# Mutating an antibody Fv against the phosphocarrier protein HPr

The target is HPr from a gammaproteobacterium, a small phosphoryl carrier protein.

Target sequence: MSEPMVIRHCCKIVNNHGLHTRSAAAIVELAKRFQCSIVLSSDKGESDATDMLRLMLLEASIDKEICIEASGEGAKEAVIAMTELIETGFGE

Starting Fv, heavy and light chains: VH: QVQLVESGGGSVQPGRSLRLSCEASGFTFSNSDMHWVRQPPGKGLEWVSSIARSGKDAAYADSVKGRFTISRDNARNSLYLQMNSLRLEDTAFYYCAKDPDGPGYSGRGFDYWGQGTLVTVSS VL: QSVLTQPPSASGTPGQRVTISCSGSSSDFGEAYVYWYQQLPGTAPKLLIYRNDERPSGVPDRFSGSRSGTSASLAISGLRSEDEADYYCAAQDKYVVLSYVFGTGTKVTVL

Predicted starting complex, target first:
Amino acid sequence: MSEPMVIRHCCKIVNNHGLHTRSAAAIVELAKRFQCSIVLSSDKGESDATDMLRLMLLEASIDKEICIEASGEGAKEAVIAMTELIETGFGE
Amino acid sequence: QVQLVESGGGSVQPGRSLRLSCEASGFTFSNSDMHWVRQPPGKGLEWVSSIARSGKDAAYADSVKGRFTISRDNARNSLYLQMNSLRLEDTAFYYCAKDPDGPGYSGRGFDYWGQGTLVTVSS
Amino acid sequence: QSVLTQPPSASGTPGQRVTISCSGSSSDFGEAYVYWYQQLPGTAPKLLIYRNDERPSGVPDRFSGSRSGTSASLAISGLRSEDEADYYCAAQDKYVVLSYVFGTGTKVTVL
Repeated sequence: MSEPMVIRHCCKIVNNHGLHTRSAAAIVELAKRFQCSIVLSSDKGESDATDMLRLMLLEASIDKEICIEASGEGAKEAVIAMTELIETGFGE
Repeated sequence: QVQLVESGGGSVQPGRSLRLSCEASGFTFSNSDMHWVRQPPGKGLEWVSSIARSGKDAAYADSVKGRFTISRDNARNSLYLQMNSLRLEDTAFYYCAKDPDGPGYSGRGFDYWGQGTLVTVSS
Repeated sequence: QSVLTQPPSASGTPGQRVTISCSGSSSDFGEAYVYWYQQLPGTAPKLLIYRNDERPSGVPDRFSGSRSGTSASLAISGLRSEDEADYYCAAQDKYVVLSYVFGTGTKVTVL
């Protein structure tokens, strides 16, 4: 088996409302499309991308950095997709 | 001021083991990925191993897989390299190096390096 | 194959522009960032360029990086005697953060 591959990318929150109920739900729905484990983090802590309550505790507002980390099969695709979701402001 | 101080180098015979340490200060160690890079005397740089800031994931160059183990102790601000089954070609200066610490500093290269510790493997 | 090839040497006279190439396979460079390190004699390497073309604070703007396809380049404009050193490229996938490869190194001589 190949070595574990760690995929990490950090990006900034760009929408005015930041990470809130609707945008957290979008993260959860996207994360469900992948088999790998996905963790988001900020200066306030970290959360599994499927844990809506802990995602809200990241307190990620506009211009705050949020980092996405995944490993396992499909991890690179997951981080790219999550990065795009965040950088487009969660479609808002 | 950032400091990285390597120790544990020395002369050993092939097949033996050494453990390198790197003591870190002047930055938030637990927010920085850490790396070992080696350089045989008079030769070029070769990446050896890296470990994630959490300590849970590591990667190795093919030349050292199965023989070397990287680890870290975030409570002690220490990075380690356990080197087993040493070979003549492992003779090199071993540097520890860091990414910039903190969120958002991925992809910014190794911003600080230690002075290196010499490992000599000879019969 | 994870090998980045550089010319073994390059030279110029003071004031000239020297360019160092760094080549990899298409799989090495596809979605990778390229970094450049300077190593003065008897010292540890120093970061010159990250993410292809960005300079850390304190690095003079006469050092510049670029990349195109499967190759990258470091240019040293206005060459000075203190630029005599070994130069290494390195690559890391844009998203895969723990694995690296260094180039073979280039010795720059100031004539």

The site spans the target's N-terminal strand (V6 to C10), neighbouring strands around S41 and C67, and a helix bearing K76, V79 and I80. Numbering is sequential along each chain. Antibody residues are marked heavy or light, and unmarked residues belong to the target. All structures and binding effects here are computer predictions, not measurements.

## 1. Heavy A58T + heavy P103D + light V97G

This variant is expected to be a much weaker binder than the start, which remains the running best. No reliable pose emerges. Heavy A58 (CDR-H2) and heavy P103 (CDR-H3) only graze P4 and C67, whereas light V97 (CDR-L3) lies against V6 and R8 and forms a backbone hydrogen bond with V6. Glycine removes that side chain and may loosen the loop.

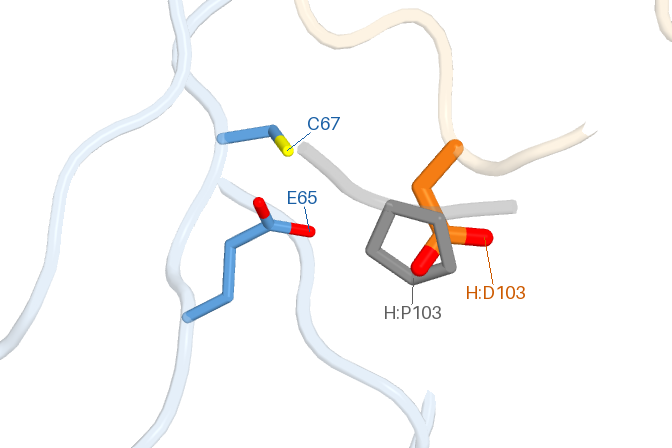
Heavy P103D with target E65 and C67; old side chains are gray, new ones orange and target residues blue. In every panel, a dashed line is a polar contact in that particular model; the text counts only contacts that most of the models share.

## 2. Heavy A52D + heavy D57G + heavy D101S

The modelled interface improves greatly, and this becomes the running best. The pose shifts. In CDR-H2, heavy D52 gains contact with V6, despite the like charge of nearby E69, while heavy G57 largely gives it up. Heavy S101 brushes R8. Elsewhere in CDR-H3, heavy P103 settles against S42 and C67, and heavy S106 against C10. This closer fit may explain the gain, but no single mutation can be credited.

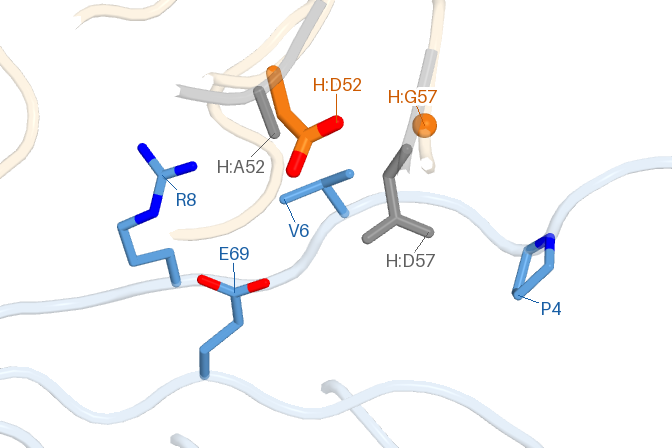
Heavy A52D + heavy D57G with target P4, V6, R8 and E69.

## 3. Heavy G104T + light S99I

The predicted effect is positive, and both mutations join the running best. Heavy G104 offered a backbone hydrogen bond to E65; threonine, small and polar, instead rests against S42, D43 and E65. Heavy P103 trades its packing for a backbone hydrogen bond to S41, heavy S106 hydrogen-bonds to R8, and light D93 regains the starting design's salt bridge with K76. Light 99 makes no lasting contact as either residue, so threonine is the likelier contributor.

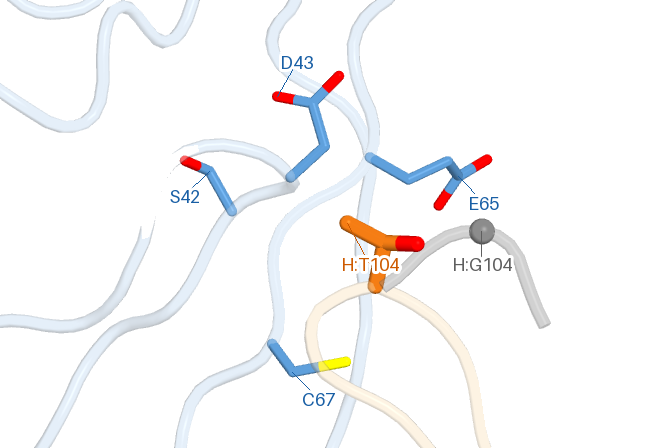
Heavy G104T with target S42, D43, E65 and C67.

## 4. Heavy A58F + heavy T104G + light V97D

This variant ranks far lower and is dropped. The new contacts look attractive: heavy F58 covers E3 and P4, and light D97 forms a salt bridge with R8 and hydrogen bonds to H9 and the C10 backbone. But the pose shifts, light 97 and heavy D52 leave V6, and the CDR-H3 hydrogen bonds to S41 and R8 disappear. Added polar contacts seem not to repay these losses.

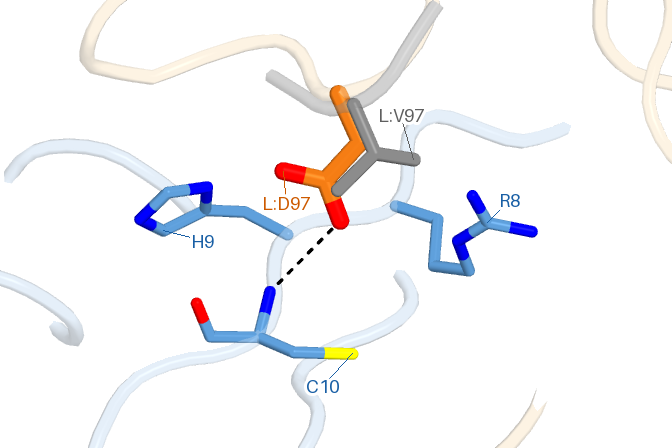
Light V97D with target R8, H9 and C10, the old binder laid onto the new pose.

## 5. Heavy S106G + light V97I

The pair is predicted to impair binding severely and is set aside. Light I97 keeps valine's contacts with V6 and R8. Heavy G106 loses the hydrogen bond to R8 and only skims C10. A more flexible CDR-H3 or a crowded isoleucine could contribute, but the contacts hardly explain so large a drop.

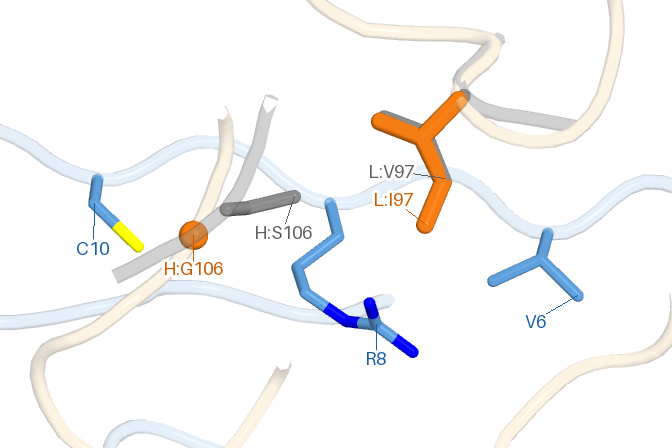
Light V97I + heavy S106G with target V6, R8 and C10.

## 6. Heavy S101I + heavy T104E

The modelled interface deteriorates, so the running best stands. Heavy I101 lies more fully against R8, but heavy E104 replaces threonine's packing with a backbone hydrogen bond to E65. Glutamate probably suits the acidic D43 and E65 poorly. New hydrogen bonds from heavy R53 to S41 and heavy Y105 to E65 accompany the loss of those from heavy P103 and heavy S106, and of the light D93 salt bridge.

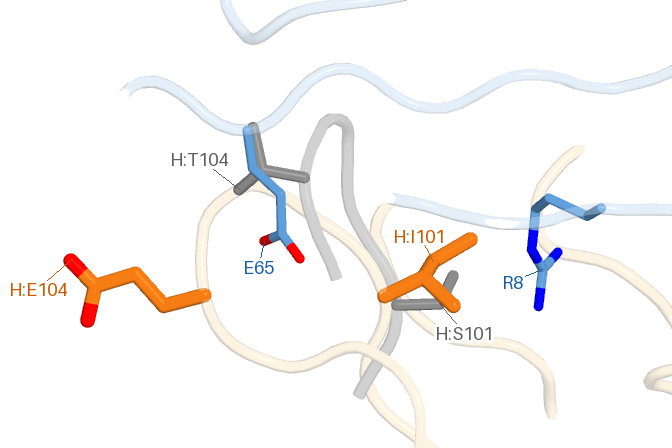
Heavy T104E + heavy S101I with target R8 and E65, the old binder laid onto the new pose.

## 7. Heavy G57N + heavy P103G + heavy T104G

A much weaker binder is expected, and nothing is kept. Heavy N57 meets V6 as heavy D52 leaves it. Heavy G103 no longer reaches S41, heavy G104 retains only faint contacts, and heavy S106 releases R8. With heavy G102, the loop now has a run of glycines, probably too flexible to hold its shape.

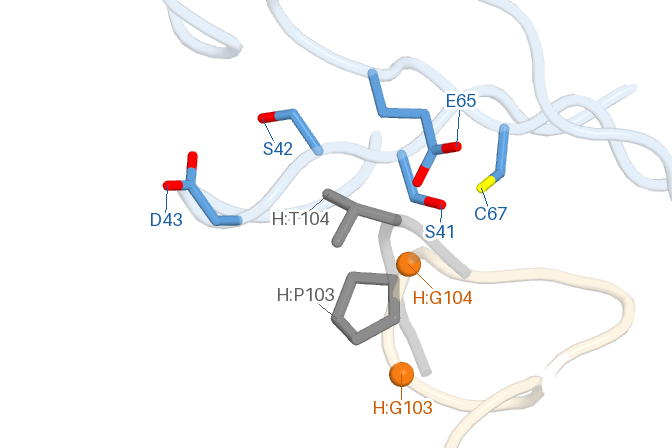
Heavy T104G + heavy P103G with target S41, S42, D43, E65 and C67.

## 8. Heavy D52L + light K94A + light Y95K

The predicted effect is strongly negative, and the running best is unchanged. The complex cannot be modelled with confidence. Heavy D52 contacted V6, and light K94 was peripheral. Light Y95 lay across H9, K76, V79 and I80, with its backbone hydrogen-bonded to R8. Lysine would replace a broad ring with a positive charge beside K76, a plausible cause.

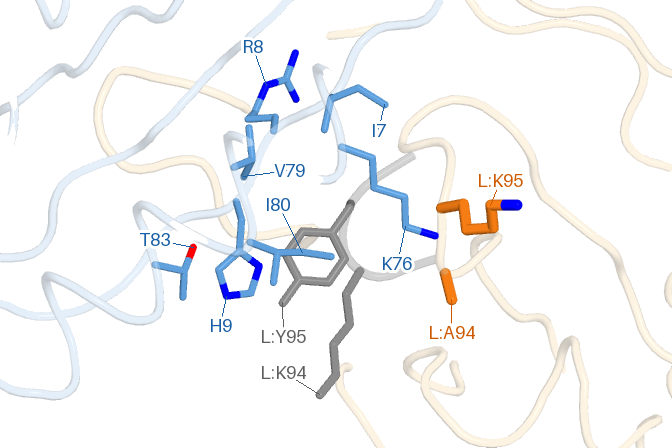
Light Y95K + light K94A with target I7, R8, H9, K76, V79, I80 and T83, the variant laid onto the earlier pose.

## 9. Heavy A58R + light Y95E + light V96I

This combination ranks far lower and is discarded. Its placement is uncertain. Heavy R58 adds bulk near E3 and P4, and light I96 enlarges a valine that fitted against M5, I7 and K76. Light E95 could in principle pair with K76, but would cover the nonpolar V79 and I80 poorly.

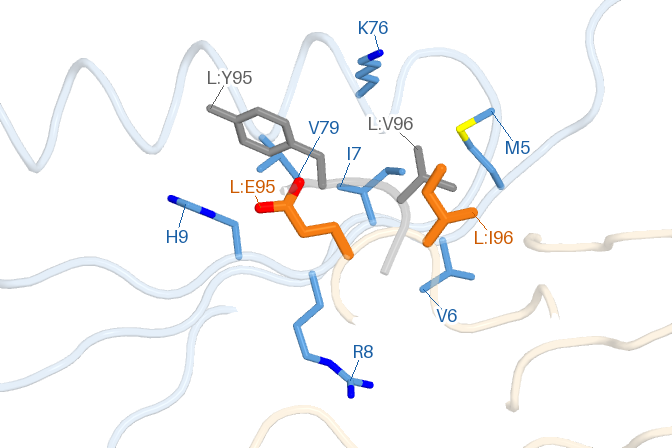
Light Y95E + light V96I with target M5, V6, I7, R8, H9, K76 and V79.

## 10. Heavy K56R + light Y95N

The modelled interface deteriorates sharply, and neither mutation is retained. No dependable pose is found. Heavy K56 formed a salt bridge with E69, and arginine preserves its charge. Light N95 is the more drastic change, probably too short and polar to span the surface that tyrosine covered.

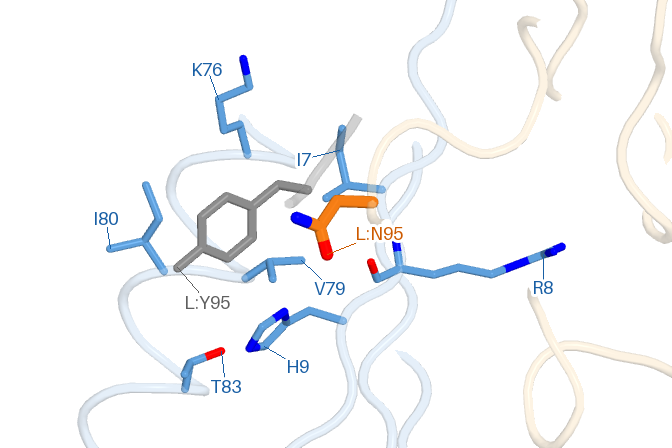
Light Y95N with target I7, R8, H9, K76, V79, I80 and T83.

## 11. Heavy T104P + heavy S106M + light V96A

These mutations are predicted to impair binding and are not carried forward. Heavy M106 exchanges a hydrogen bond for packing against R8, C10 and C67. However, heavy P104 keeps only a slight touch on E65, and light A96 pulls back from M5, I7 and K76. The heavy P103 bond to S41 and the light D93 salt bridge also go. The losses appear to outweigh methionine's added contact.

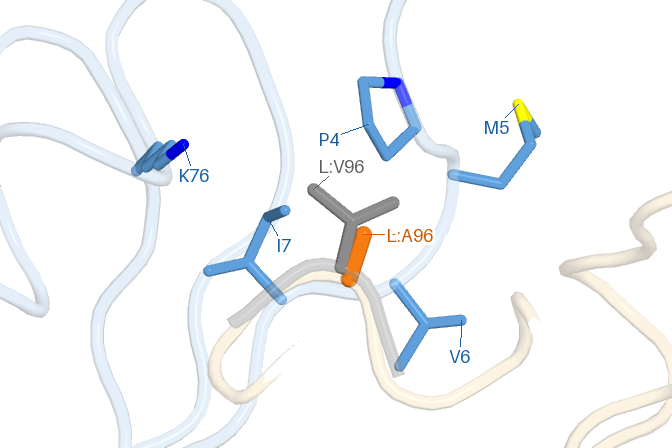
Light V96A with target P4, M5, V6, I7 and K76.

## 12. Heavy K56F + heavy S106K + light D93L

The variant is expected to be a far weaker binder, leaving the running best in place. It yields no trustworthy pose. Heavy F56 and light L93 cannot form the former salt bridges to E69 and K76, and heavy K106 would put a positive charge beside R8. Poorer charge matching is a likely explanation.

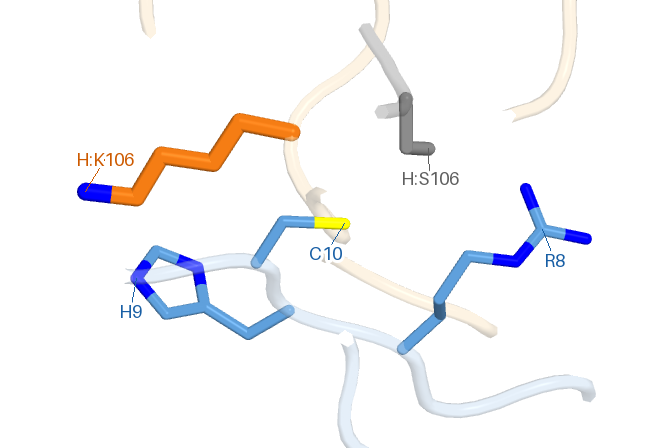
Heavy S106K with target R8, H9 and C10, the variant laid onto the earlier pose.

## 13. Heavy K56R + heavy G57D

The ranking is essentially unchanged, and the running best stays. Heavy R56 loses the E69 salt bridge, while heavy D57 gains contact with M5 and V6. Heavy D52 leaves V6, light V96 leaves I7, and heavy S106 loses its bond to R8. Neither that bond nor the E69 bridge therefore seems indispensable. Tolerance of heavy K56R here also points toward light Y95N as the problem in variant 10.

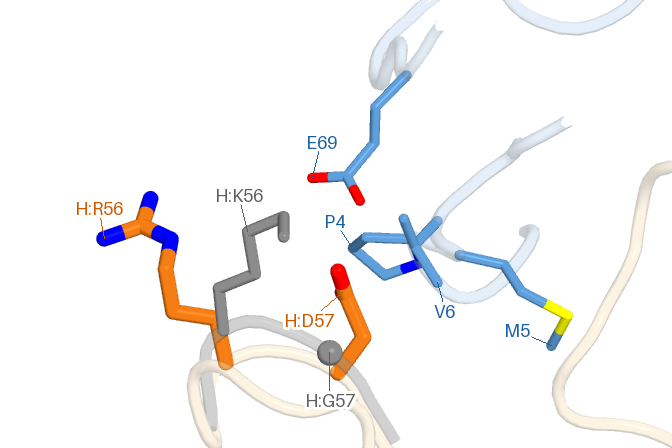
Heavy G57D + heavy K56R with target P4, M5, V6 and E69.

## 14. Light D93T + light Y95R + light V97T

The predicted effect is heavily negative, so the variant is dropped. No convincing complex forms in the model. Light T93 lacks the charge to pair with K76, light R95 would bring a like charge near it, and light T97 would place a hydroxyl against nonpolar V6. Any of these could unsettle CDR-L3.

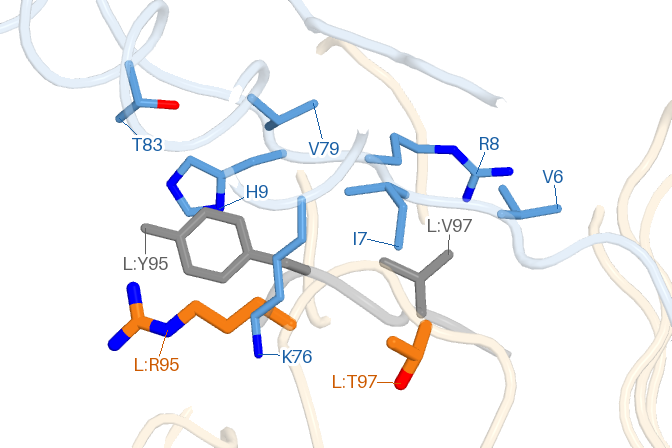
Light Y95R + light V97T with target V6, I7, R8, H9, K76, V79 and T83, the variant laid onto the earlier pose.

## 15. Heavy G102N + heavy Y105D + light V97Y

This variant ranks much lower and is not adopted. Its pose is unresolved. Heavy G102 and heavy Y105 sat lightly against C67, though they may help shape CDR-H3. Light Y97 may be too bulky for valine's place beside V6 and R8.

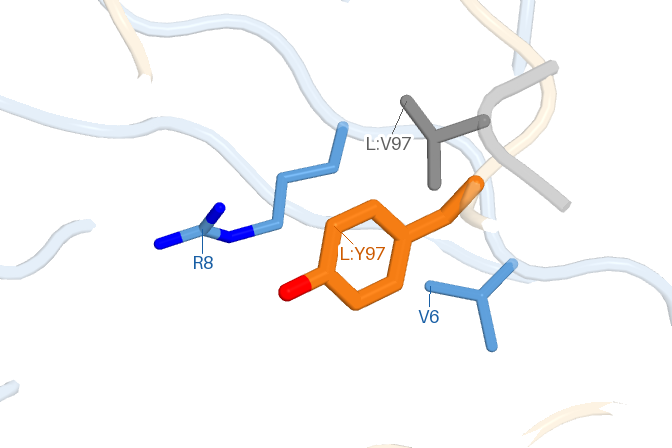
Light V97Y with target V6 and R8.

## The final design and what HPr wants

The overall best is variant 3, which carries heavy A52D + heavy D57G + heavy D101S + heavy G104T + light S99I. It ranks far higher than the start, and its interface is modelled with confidence.

Final sequences: VH: QVQLVESGGGSVQPGRSLRLSCEASGFTFSNSDMHWVRQPPGKGLEWVSSIDRSGKGAAYADSVKGRFTISRDNARNSLYLQMNSLRLEDTAFYYCAKDPSGPTYSGRGFDYWGQGTLVTVSS VL: QSVLTQPPSASGTPGQRVTISCSGSSSDFGEAYVYWYQQLPGTAPKLLIYRNDERPSGVPDRFSGSRSGTSASLAISGLRSEDEADYYCAAQDKYVVLIYVFGTGTKVTVL

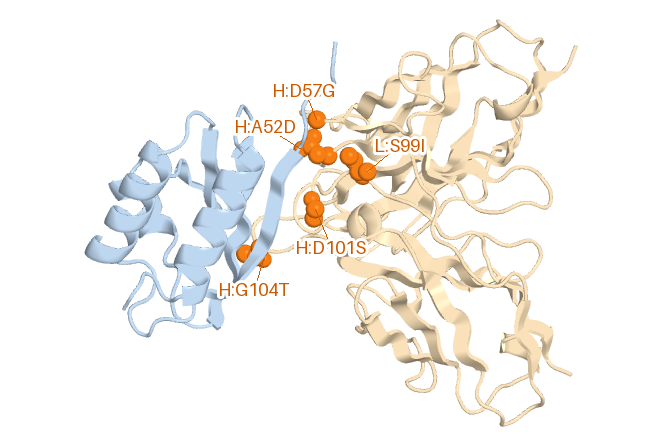
The final complex, with the target pale blue, the binder pale orange and side chains that differ from the start as orange spheres.

The predictions favor a CDR-L3 whose backbone pairs with V6 and R8. It needs an aromatic ring at light 95 over H9, K76, V79 and I80, and compact nonpolar side chains at light 96 and 97, with light L98 also against V6. Every variant replacing light Y95 or light V97 ranks far lower, although each carries other mutations too.

Around this core, the favored design has acids facing the target's basic residues: heavy D33 at R8, and light E31 and light D93 at K76. In CDR-H3, the predictions prefer proline at heavy 103, threonine at heavy 104 against S42, D43 and E65, and a small polar serine at heavy 106. Heavy 56 and 57 appear more forgiving. The changes to avoid are charged or small polar replacements for light Y95, a different size or polarity at light 97, extra glycines in CDR-H3, and positive charges beside R8 or K76.